# A nanobody interface with a RelE/ParE family toxin

The starting design was a 121-residue nanobody (VHH) set against a type II toxin-antitoxin system RelE/ParE family toxin from Xanthobacter, or possibly one domain of it.

Target sequence: MRIVFRARALRHLREIEHYIGQDNPKAAAKVIVRLETAINILADHPFSAPAGTVAGTRQLTLPGSPYLVVYRVVGEEITILAVLHASRRIRS

Starting nanobody: QVQLQESGGGLVQAGGSLRLSCAASGRTSSIIMTGWYRQAPGKERELVATITSNGPTYYADSVRGRFTIARDNAKNTVYLQMNSLNPEDTAVYYCNALVLDEETEDPYEYWGQGTQVTVSS

The predicted pose of the binder on its target:
Amino acid sequence: MRIVFRARALRHLREIEHYIGQDNPKAAAKVIVRLETAINILADHPFSAPAGTVAGTRQLTLPGSPYLVVYRVVGEEITILAVLHASRRIRS
Amino acid sequence: QVQLQESGGGLVQAGGSLRLSCAASGRTSSIIMTGWYRQAPGKERELVATITSNGPTYYADSVRGRFTIARDNAKNTVYLQMNSLNPEDTAVYYCNALVLDEETEDPYEYWGQGTQVTVSS
Repeated sequence: MRIVFRARALRHLREIEHYIGQDNPKAAAKVIVRLETAINILADHPFSAPAGTVAGTRQLTLPGSPYLVVYRVVGEEITILAVLHASRRIRS
Repeated sequence: QVQLQESGGGLVQAGGSLRLSCAASGRTSSIIMTGWYRQAPGKERELVATITSNGPTYYADSVRGRFTIARDNAKNTVYLQMNSLNPEDTAVYYCNALVLDEETEDPYEYWGQGTQVTVSS
């Protein structure tokens, strides 16, 4: 299946990379790779994450981390709505 | 809109326990994650624990094994059970709800006003 990022979700990824990378560029790169890897698995397993409370959305969590990926599946397309970090406020 | 009301803070001796409550009202079905944060004097606000609307939890290393976050969906309330408290846990504890707007799908945060936890030696 095809993965499409909403502009907000791309901004969230850049903000995560920038925030961590100010102090530890190597750690920032690892987090982004981990997030992208988890998101790319959805192309083969679009319904593997449980449904969220907001209708039509699903929530992918990364084990042992404070990250949450919110997405939906419509037809042959997966839309990444947001990438959120519990330790830092993500501006909408 | 979501409103959050914290309760359960207070003064406790080191080694003791407290349970904090965060009662949510308003459009609570839009909440995707609830968390507890704390801020000690002169420090930045830090994450303590989170629980997602579908169950997964996360804990900061400093509290793992001592604190437990849990949700009561019937009461729209999230609890933080704090055991084995030490003076370093002294802070104002804040509840936060992360909400996804059902129409725009924009994420928003709502905060409670905080509850003081003081751990004496």

Every structure here was predicted, and every effect on binding came from a computed assessment of the interface, not from measurement. Numbering is sequential along each chain and follows no antibody scheme.

All three binding loops met the toxin. CDR1 lay against target Thr53, Gln59, Leu68 and Ala86, while CDR2 stretched from target Pro50 to Pro66. CDR3 presented acidic side chains to target Arg6, Arg8 and Arg72, and nonpolar ones to target Val54 and Leu84. The nanobody framework also touched target Ala86.

## CDR3 and CDR2 at the edges of the site

The first variant carried E105K. Binder Glu105 had formed salt bridges with target Arg6 and Arg72, a backbone hydrogen bond to Arg8 and a contact with Leu81. Predicted binding was essentially unchanged, and the parent sequence, the best design so far, was retained. Lys105 lay against target Val54, Thr57 and Leu81 and made a backbone hydrogen bond to Arg6, which binder Thr104 and Asp106 also engaged. This exchange of partners probably offset the lost salt bridges.

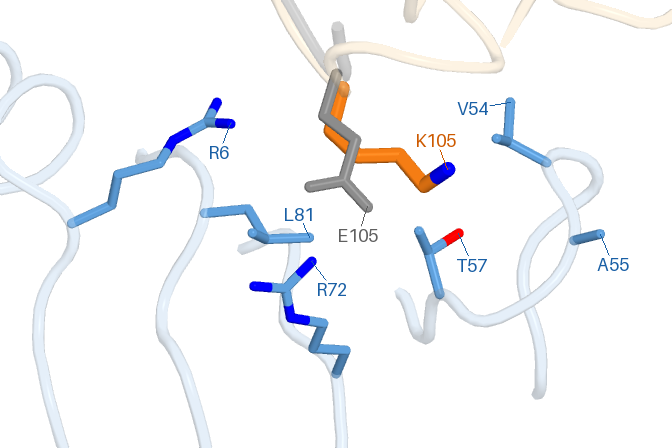
E105K is shown with the old side chain in gray, the new one in orange and target residues, including Arg6, Arg72 and Leu81, in blue. Only one of the repeated predictions is pictured each time, with dashes for its possible hydrogen bonds; the text goes by what most predictions agree on, which may be fewer bonds.

The next variant combined N54Q, T104D and E105K. Binder Asn54 had rested on target Pro50, Thr104 had grazed target Arg6 and Arg8, and Glu105 had held its salt bridges. Together the mutations were predicted to diminish binding. No reliable binding geometry emerged to show which was responsible.

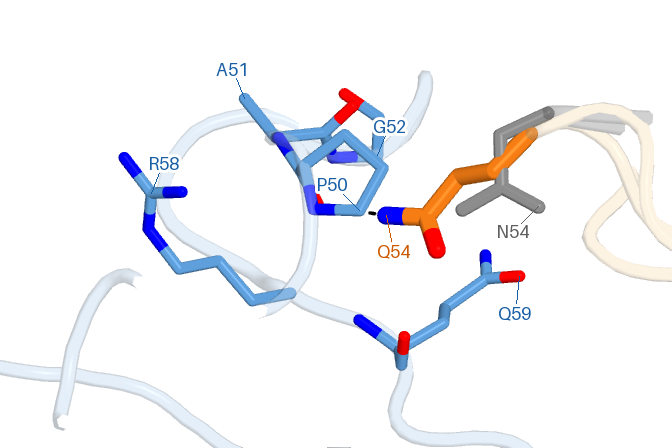
N54Q is shown beside target Pro50, Ala51 and Gln59.

T104D was then made alone, at the fringe of target Arg6 and Arg8. It too was predicted to diminish binding. The nanobody could not be placed with confidence, so the contacts did not explain why an acid fared poorly near these arginines.

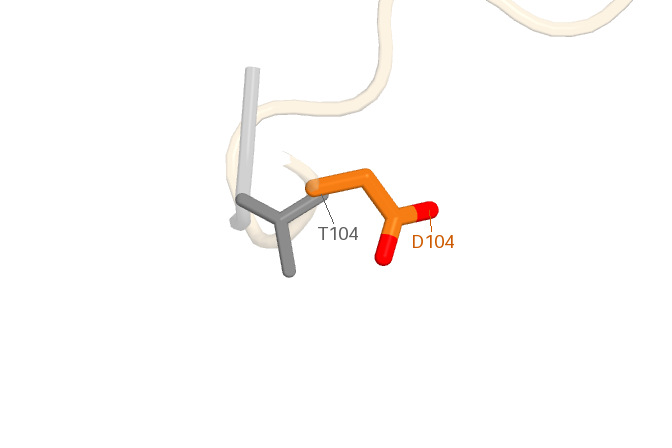
T104D is overlaid on the parent's pose, with no target residue close enough to be drawn.

N54E put a longer, acidic side chain in place of the binder asparagine beside target Pro50. The prediction was for diminished binding, with an uncertain pose. Either the length or the charge may have suited this target loop poorly.

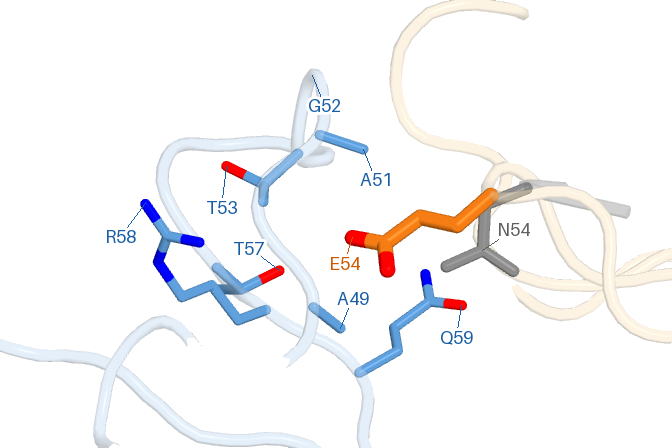
N54E is shown near target Ala51, Thr53, Arg58 and Gln59.

## CDR1 and CDR3 over the target's strands

I32N altered the CDR1 isoleucine that lay against target Gln59 and Leu68. This mutation was predicted to diminish binding greatly, and gave no dependable complex. A polar amide probably could not replace a branched hydrocarbon against the leucine, since burying it would cost hydrogen bonds to water.

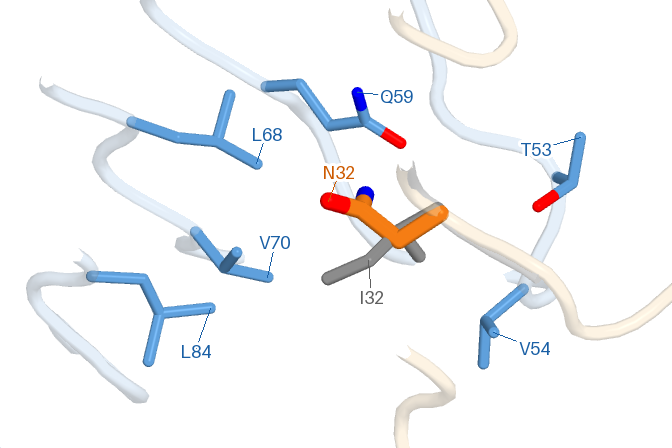
I32N is overlaid on the parent's pose among target Gln59, Leu68, Val70 and Leu84.

L100F, E102G and E105K were introduced together in CDR3. Binder Leu100 had touched target Val54, Glu102 had only brushed it, and Glu105 had paired with target Arg6 and Arg72. The combination was predicted to boost binding greatly and became the parent sequence. Phe100 settled among target Arg8, Val70, Leu81, Ala82 and Leu84, whereas Gly102 and Lys105 made only marginal contacts. Binder Ile32 gained target Leu84, and binder Met33 gained target Leu68. The ring plausibly covered this largely nonpolar patch better than leucine, although the variant did not separate the three contributions.

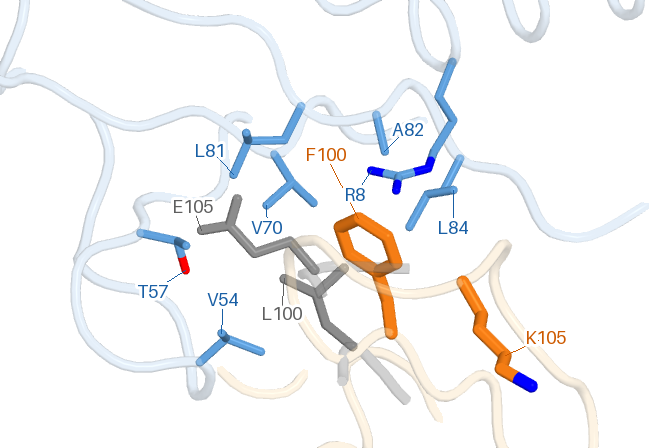
L100F and E105K are shown with target Arg8, Val70, Leu81, Ala82 and Leu84.

## CDR2 around target Gln59

S53Q lengthened the binder serine that hydrogen-bonded to target Gln59. The change was predicted to diminish binding. Gln53 kept that bond and added others to target Thr53, but binder Met33 lost its packing against target Leu68, as did binder Asn54 against target Gln59. The larger residue seemingly gained contacts at its neighbors' expense.

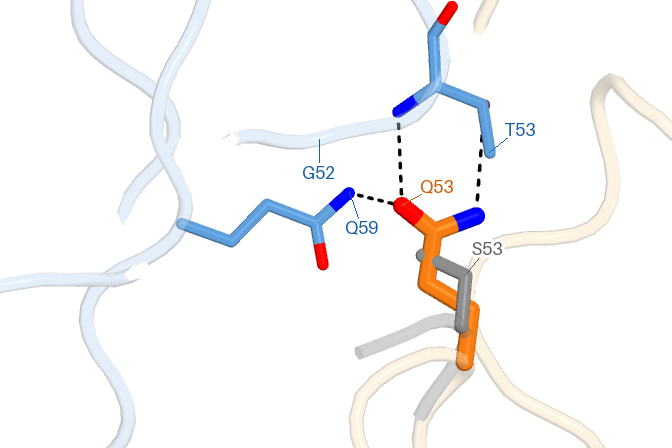
S53Q is shown with target Gly52, Thr53 and Gln59.

Another variant joined T52S, N54E and Y58R. Binder Thr52 had skimmed target Gln59, Thr61 and Leu68; Asn54 had touched target Pro50 and bonded to the Gln59 backbone; and Tyr58 had covered target Gly64, Ser65 and Pro66. Predicted binding was sharply diminished, with no well-defined pose. N54E had already been unfavorable in the earlier parent, and losing the aromatic ring may have added to the cost.

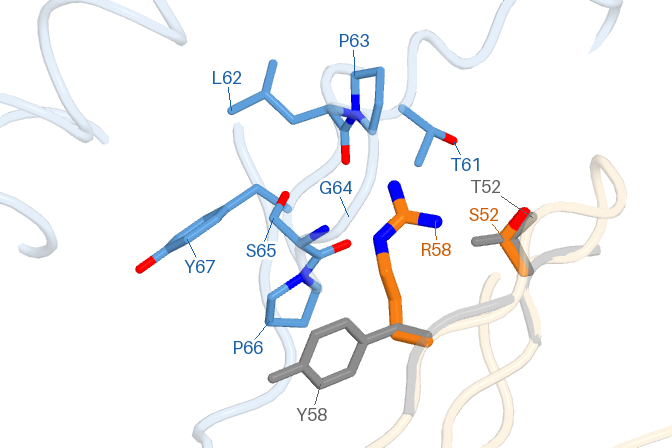
Y58R and T52S are overlaid on the parent's pose beside target Thr61 through Tyr67.

## CDR3 near target Arg8, and the CDR2 turn

D106K reversed the charge of the binder aspartate that bridged target Arg8 and Arg11. It was predicted to diminish binding severely. No trustworthy pose resulted, but repulsion between the lysine and the arginines of this helix was a likely cause.

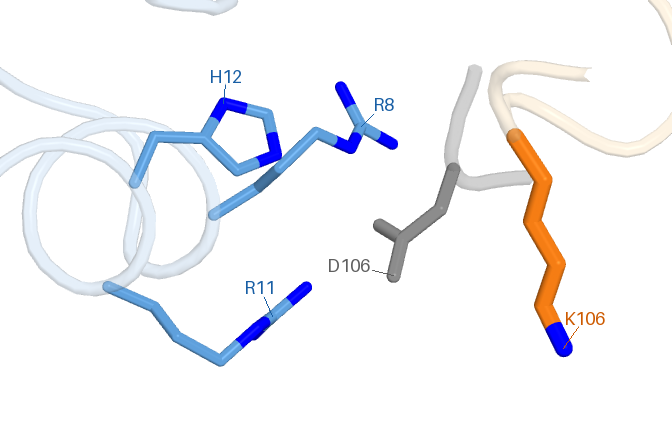
D106K is overlaid on the parent's pose next to target Arg8, Arg11 and His12.

F100L restored leucine where the binder's ring had met target Arg8, Val70, Leu81, Ala82 and Leu84. Greatly diminished binding was predicted, and the placement became uncertain. The reversion showed that this parent depended on Phe100, probably for its broad nonpolar surface, and that Gly102 and Lys105 were insufficient without it.

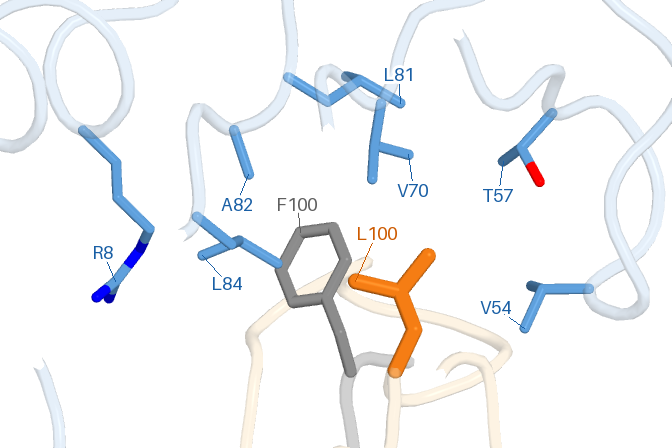
F100L is shown among target Val54, Val70, Leu81, Ala82 and Leu84.

N54R, E103Y and K105E came next. Binder Asn54 had engaged target Pro50 and Gln59, Glu103 had formed salt bridges with target Arg6 and Arg72, and Lys105 had scarcely reached target Arg8. The set was predicted to diminish binding. Arg54 shifted to target Ala51, while Tyr103 and Glu105 made only glancing contacts. The unreplaced salt bridges offered one explanation, though no mutation was isolated.

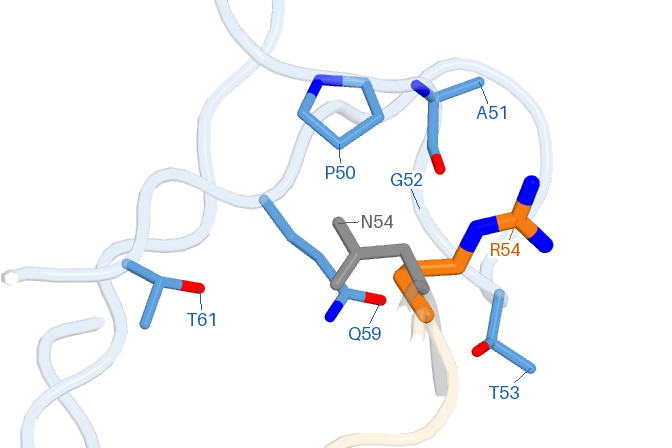
N54R is shown near target Pro50, Ala51 and Gln59.

D106G removed the binder side chain that paired with target Arg8 and Arg11. This was predicted to diminish binding markedly and left the pose unresolved. Since glycine, like lysine, was unfavorable here, the aspartate's own salt bridges probably mattered, beyond any repulsion.

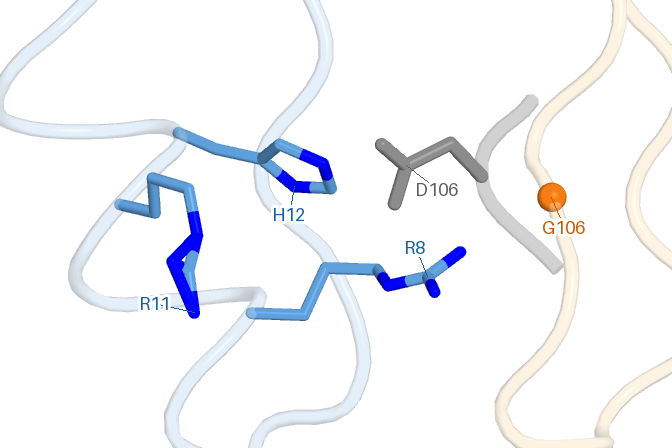
D106G is shown with target Arg8, Arg11 and His12.

S53V replaced the binder's hydroxyl partner for target Gln59 with a branched, nonpolar group. The variant was predicted to diminish binding greatly, and no convincing arrangement was found. Taken with S53Q, this suggested that the site needed both small size and a hydrogen bond.

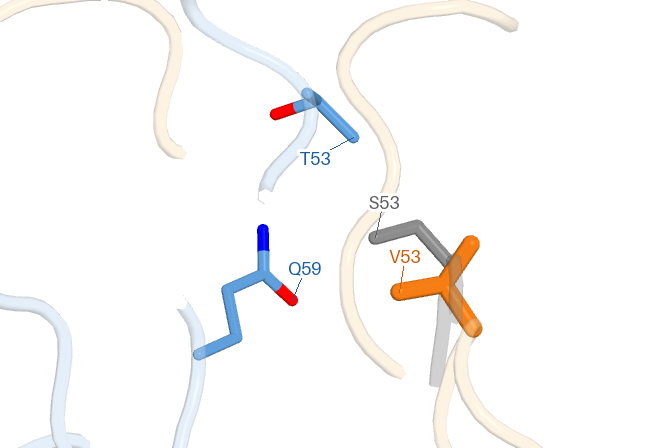
S53V is shown beside target Thr53 and Gln59.

## CDR3 between target Arg6 and Val54

T104D was tried again, now in the parent carrying Phe100, Gly102 and Lys105, where binder Thr104 only grazed target Arg8. Here it was predicted to boost binding, and it was carried forward. Asp104 formed a salt bridge with target Arg6, and binder Lys105 gained a backbone hydrogen bond to target Arg8. The bridges from binder Glu103 to target Arg72 and binder Asp106 to target Arg8 were lost. The same mutation had been unfavorable in the starting design, so its value apparently depended on how the surrounding loop presented it.

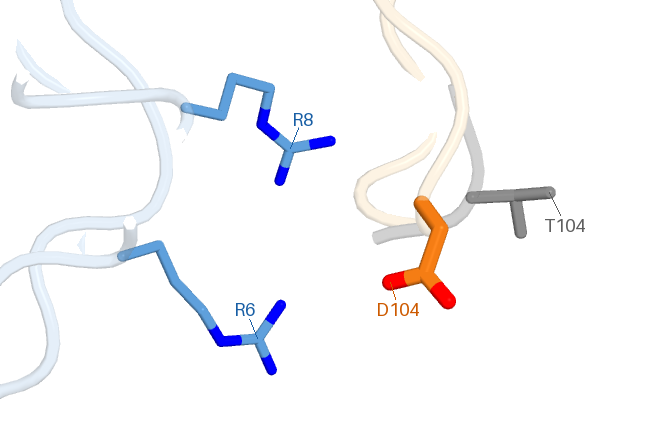
T104D is shown with target Arg6 and Arg8.

F100Y added a hydroxyl to the binder ring, which by then lay against target Arg8, Val54, Val70, Ala82 and Leu84. A boost in binding was predicted, and this variant became the parent sequence. Tyr100 kept those contacts except Arg8 and made a backbone hydrogen bond with target Thr53. Binder Glu103 paired with target Arg6 and Arg72, although it and Lys105 lost backbone bonds to target Arg8. Tyrosine probably preserved the aromatic packing while allowing a better polar fit around it.

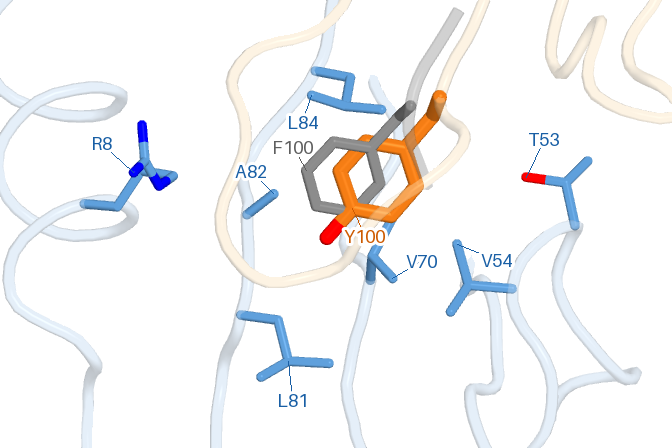
F100Y is shown among target Thr53, Val54, Val70, Ala82 and Leu84.

G102R placed a long, basic side chain on the binder where glycine had lightly touched target Val54. Predicted binding diminished steeply. Arg102 made the same slight contact, so the contacts did not explain the loss. The loop may have needed glycine's flexibility, or tolerated positive charge poorly near a basic surface.

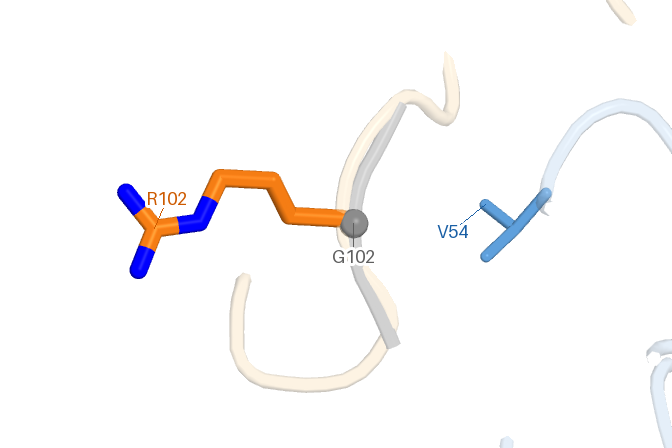
G102R is shown beside target Val54.

## CDR1, CDR2 and the target's C-terminal loop

I31L, I32V and Y58F were combined in one variant. Binder Ile31 had brushed target Thr53; Ile32 had contacted target Thr53, Gln59, Leu68 and Leu84; and Tyr58 had covered target Gly64 to Pro66 and hydrogen-bonded to Arg88. These mutations were predicted to diminish binding. Val32 no longer reached target Gln59, and Phe58, lacking the hydroxyl, lost target Arg88. Framework Tyr37 and Arg45 also lost interactions with target Ile90. Several small losses may have accumulated, but their shares were unknown.

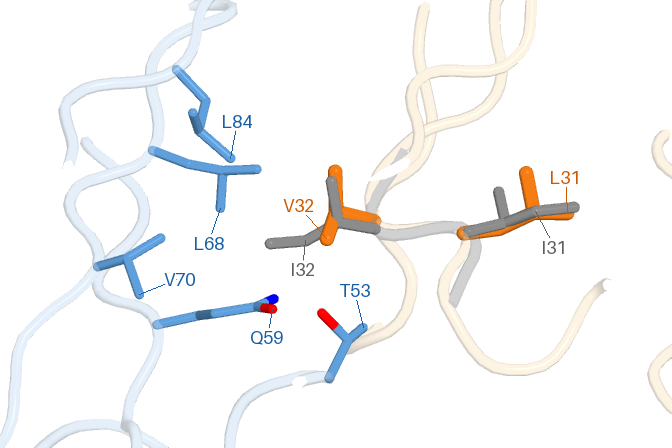
I32V and I31L are shown with target Thr53, Gln59, Leu68 and Leu84.

## The whole interface

The best design carried L100Y, E102G, T104D and E105K, and was predicted to boost binding greatly over the start, with a confidently modelled interface.

Final nanobody: QVQLQESGGGLVQAGGSLRLSCAASGRTSSIIMTGWYRQAPGKERELVATITSNGPTYYADSVRGRFTIARDNAKNTVYLQMNSLNPEDTAVYYCNALVYDGEDKDPYEYWGQGTQVTVSS

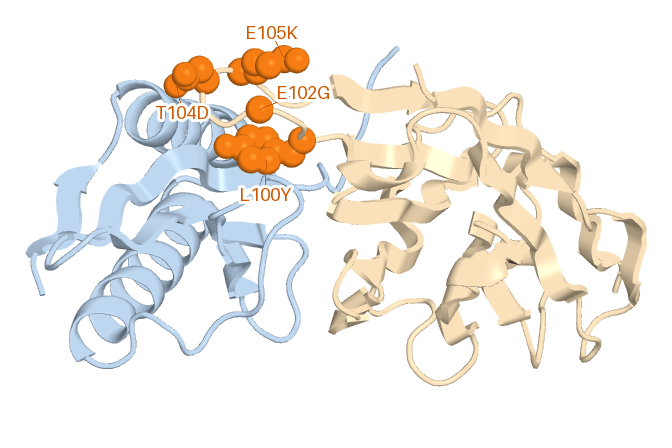
The final complex is shown with the target in pale blue, the binder in pale orange and the side chains that differ from the start as orange spheres.

The predictions favored a nonpolar center bordered by acidic side chains. Binder position 100 did best with an aromatic ring, preferably tyrosine, over target Val54, Val70, Ala82 and Leu84, with binder Ile32 nearby on target Leu68. Binder Asp106 paired with target Arg8 and Arg11, Glu103 with target Arg6 and Arg72, and Asp104, helpful only in the remodelled loop, with target Arg6. Position 105 tolerated either charge in the starting design.

In CDR2, the predictions favored keeping the small, polar Ser53 and Asn54 at target Gln59, and probably Tyr58 against target Pro66 and Arg88. Framework residues 44 to 47 held target Arg88 to Arg91, though they were never varied. The changes to avoid in the binder were an amide at 32, a bulkier or nonpolar residue at 53, a longer or charged one at 54, a return to leucine at 100, arginine at 102 and loss of the acid at 106.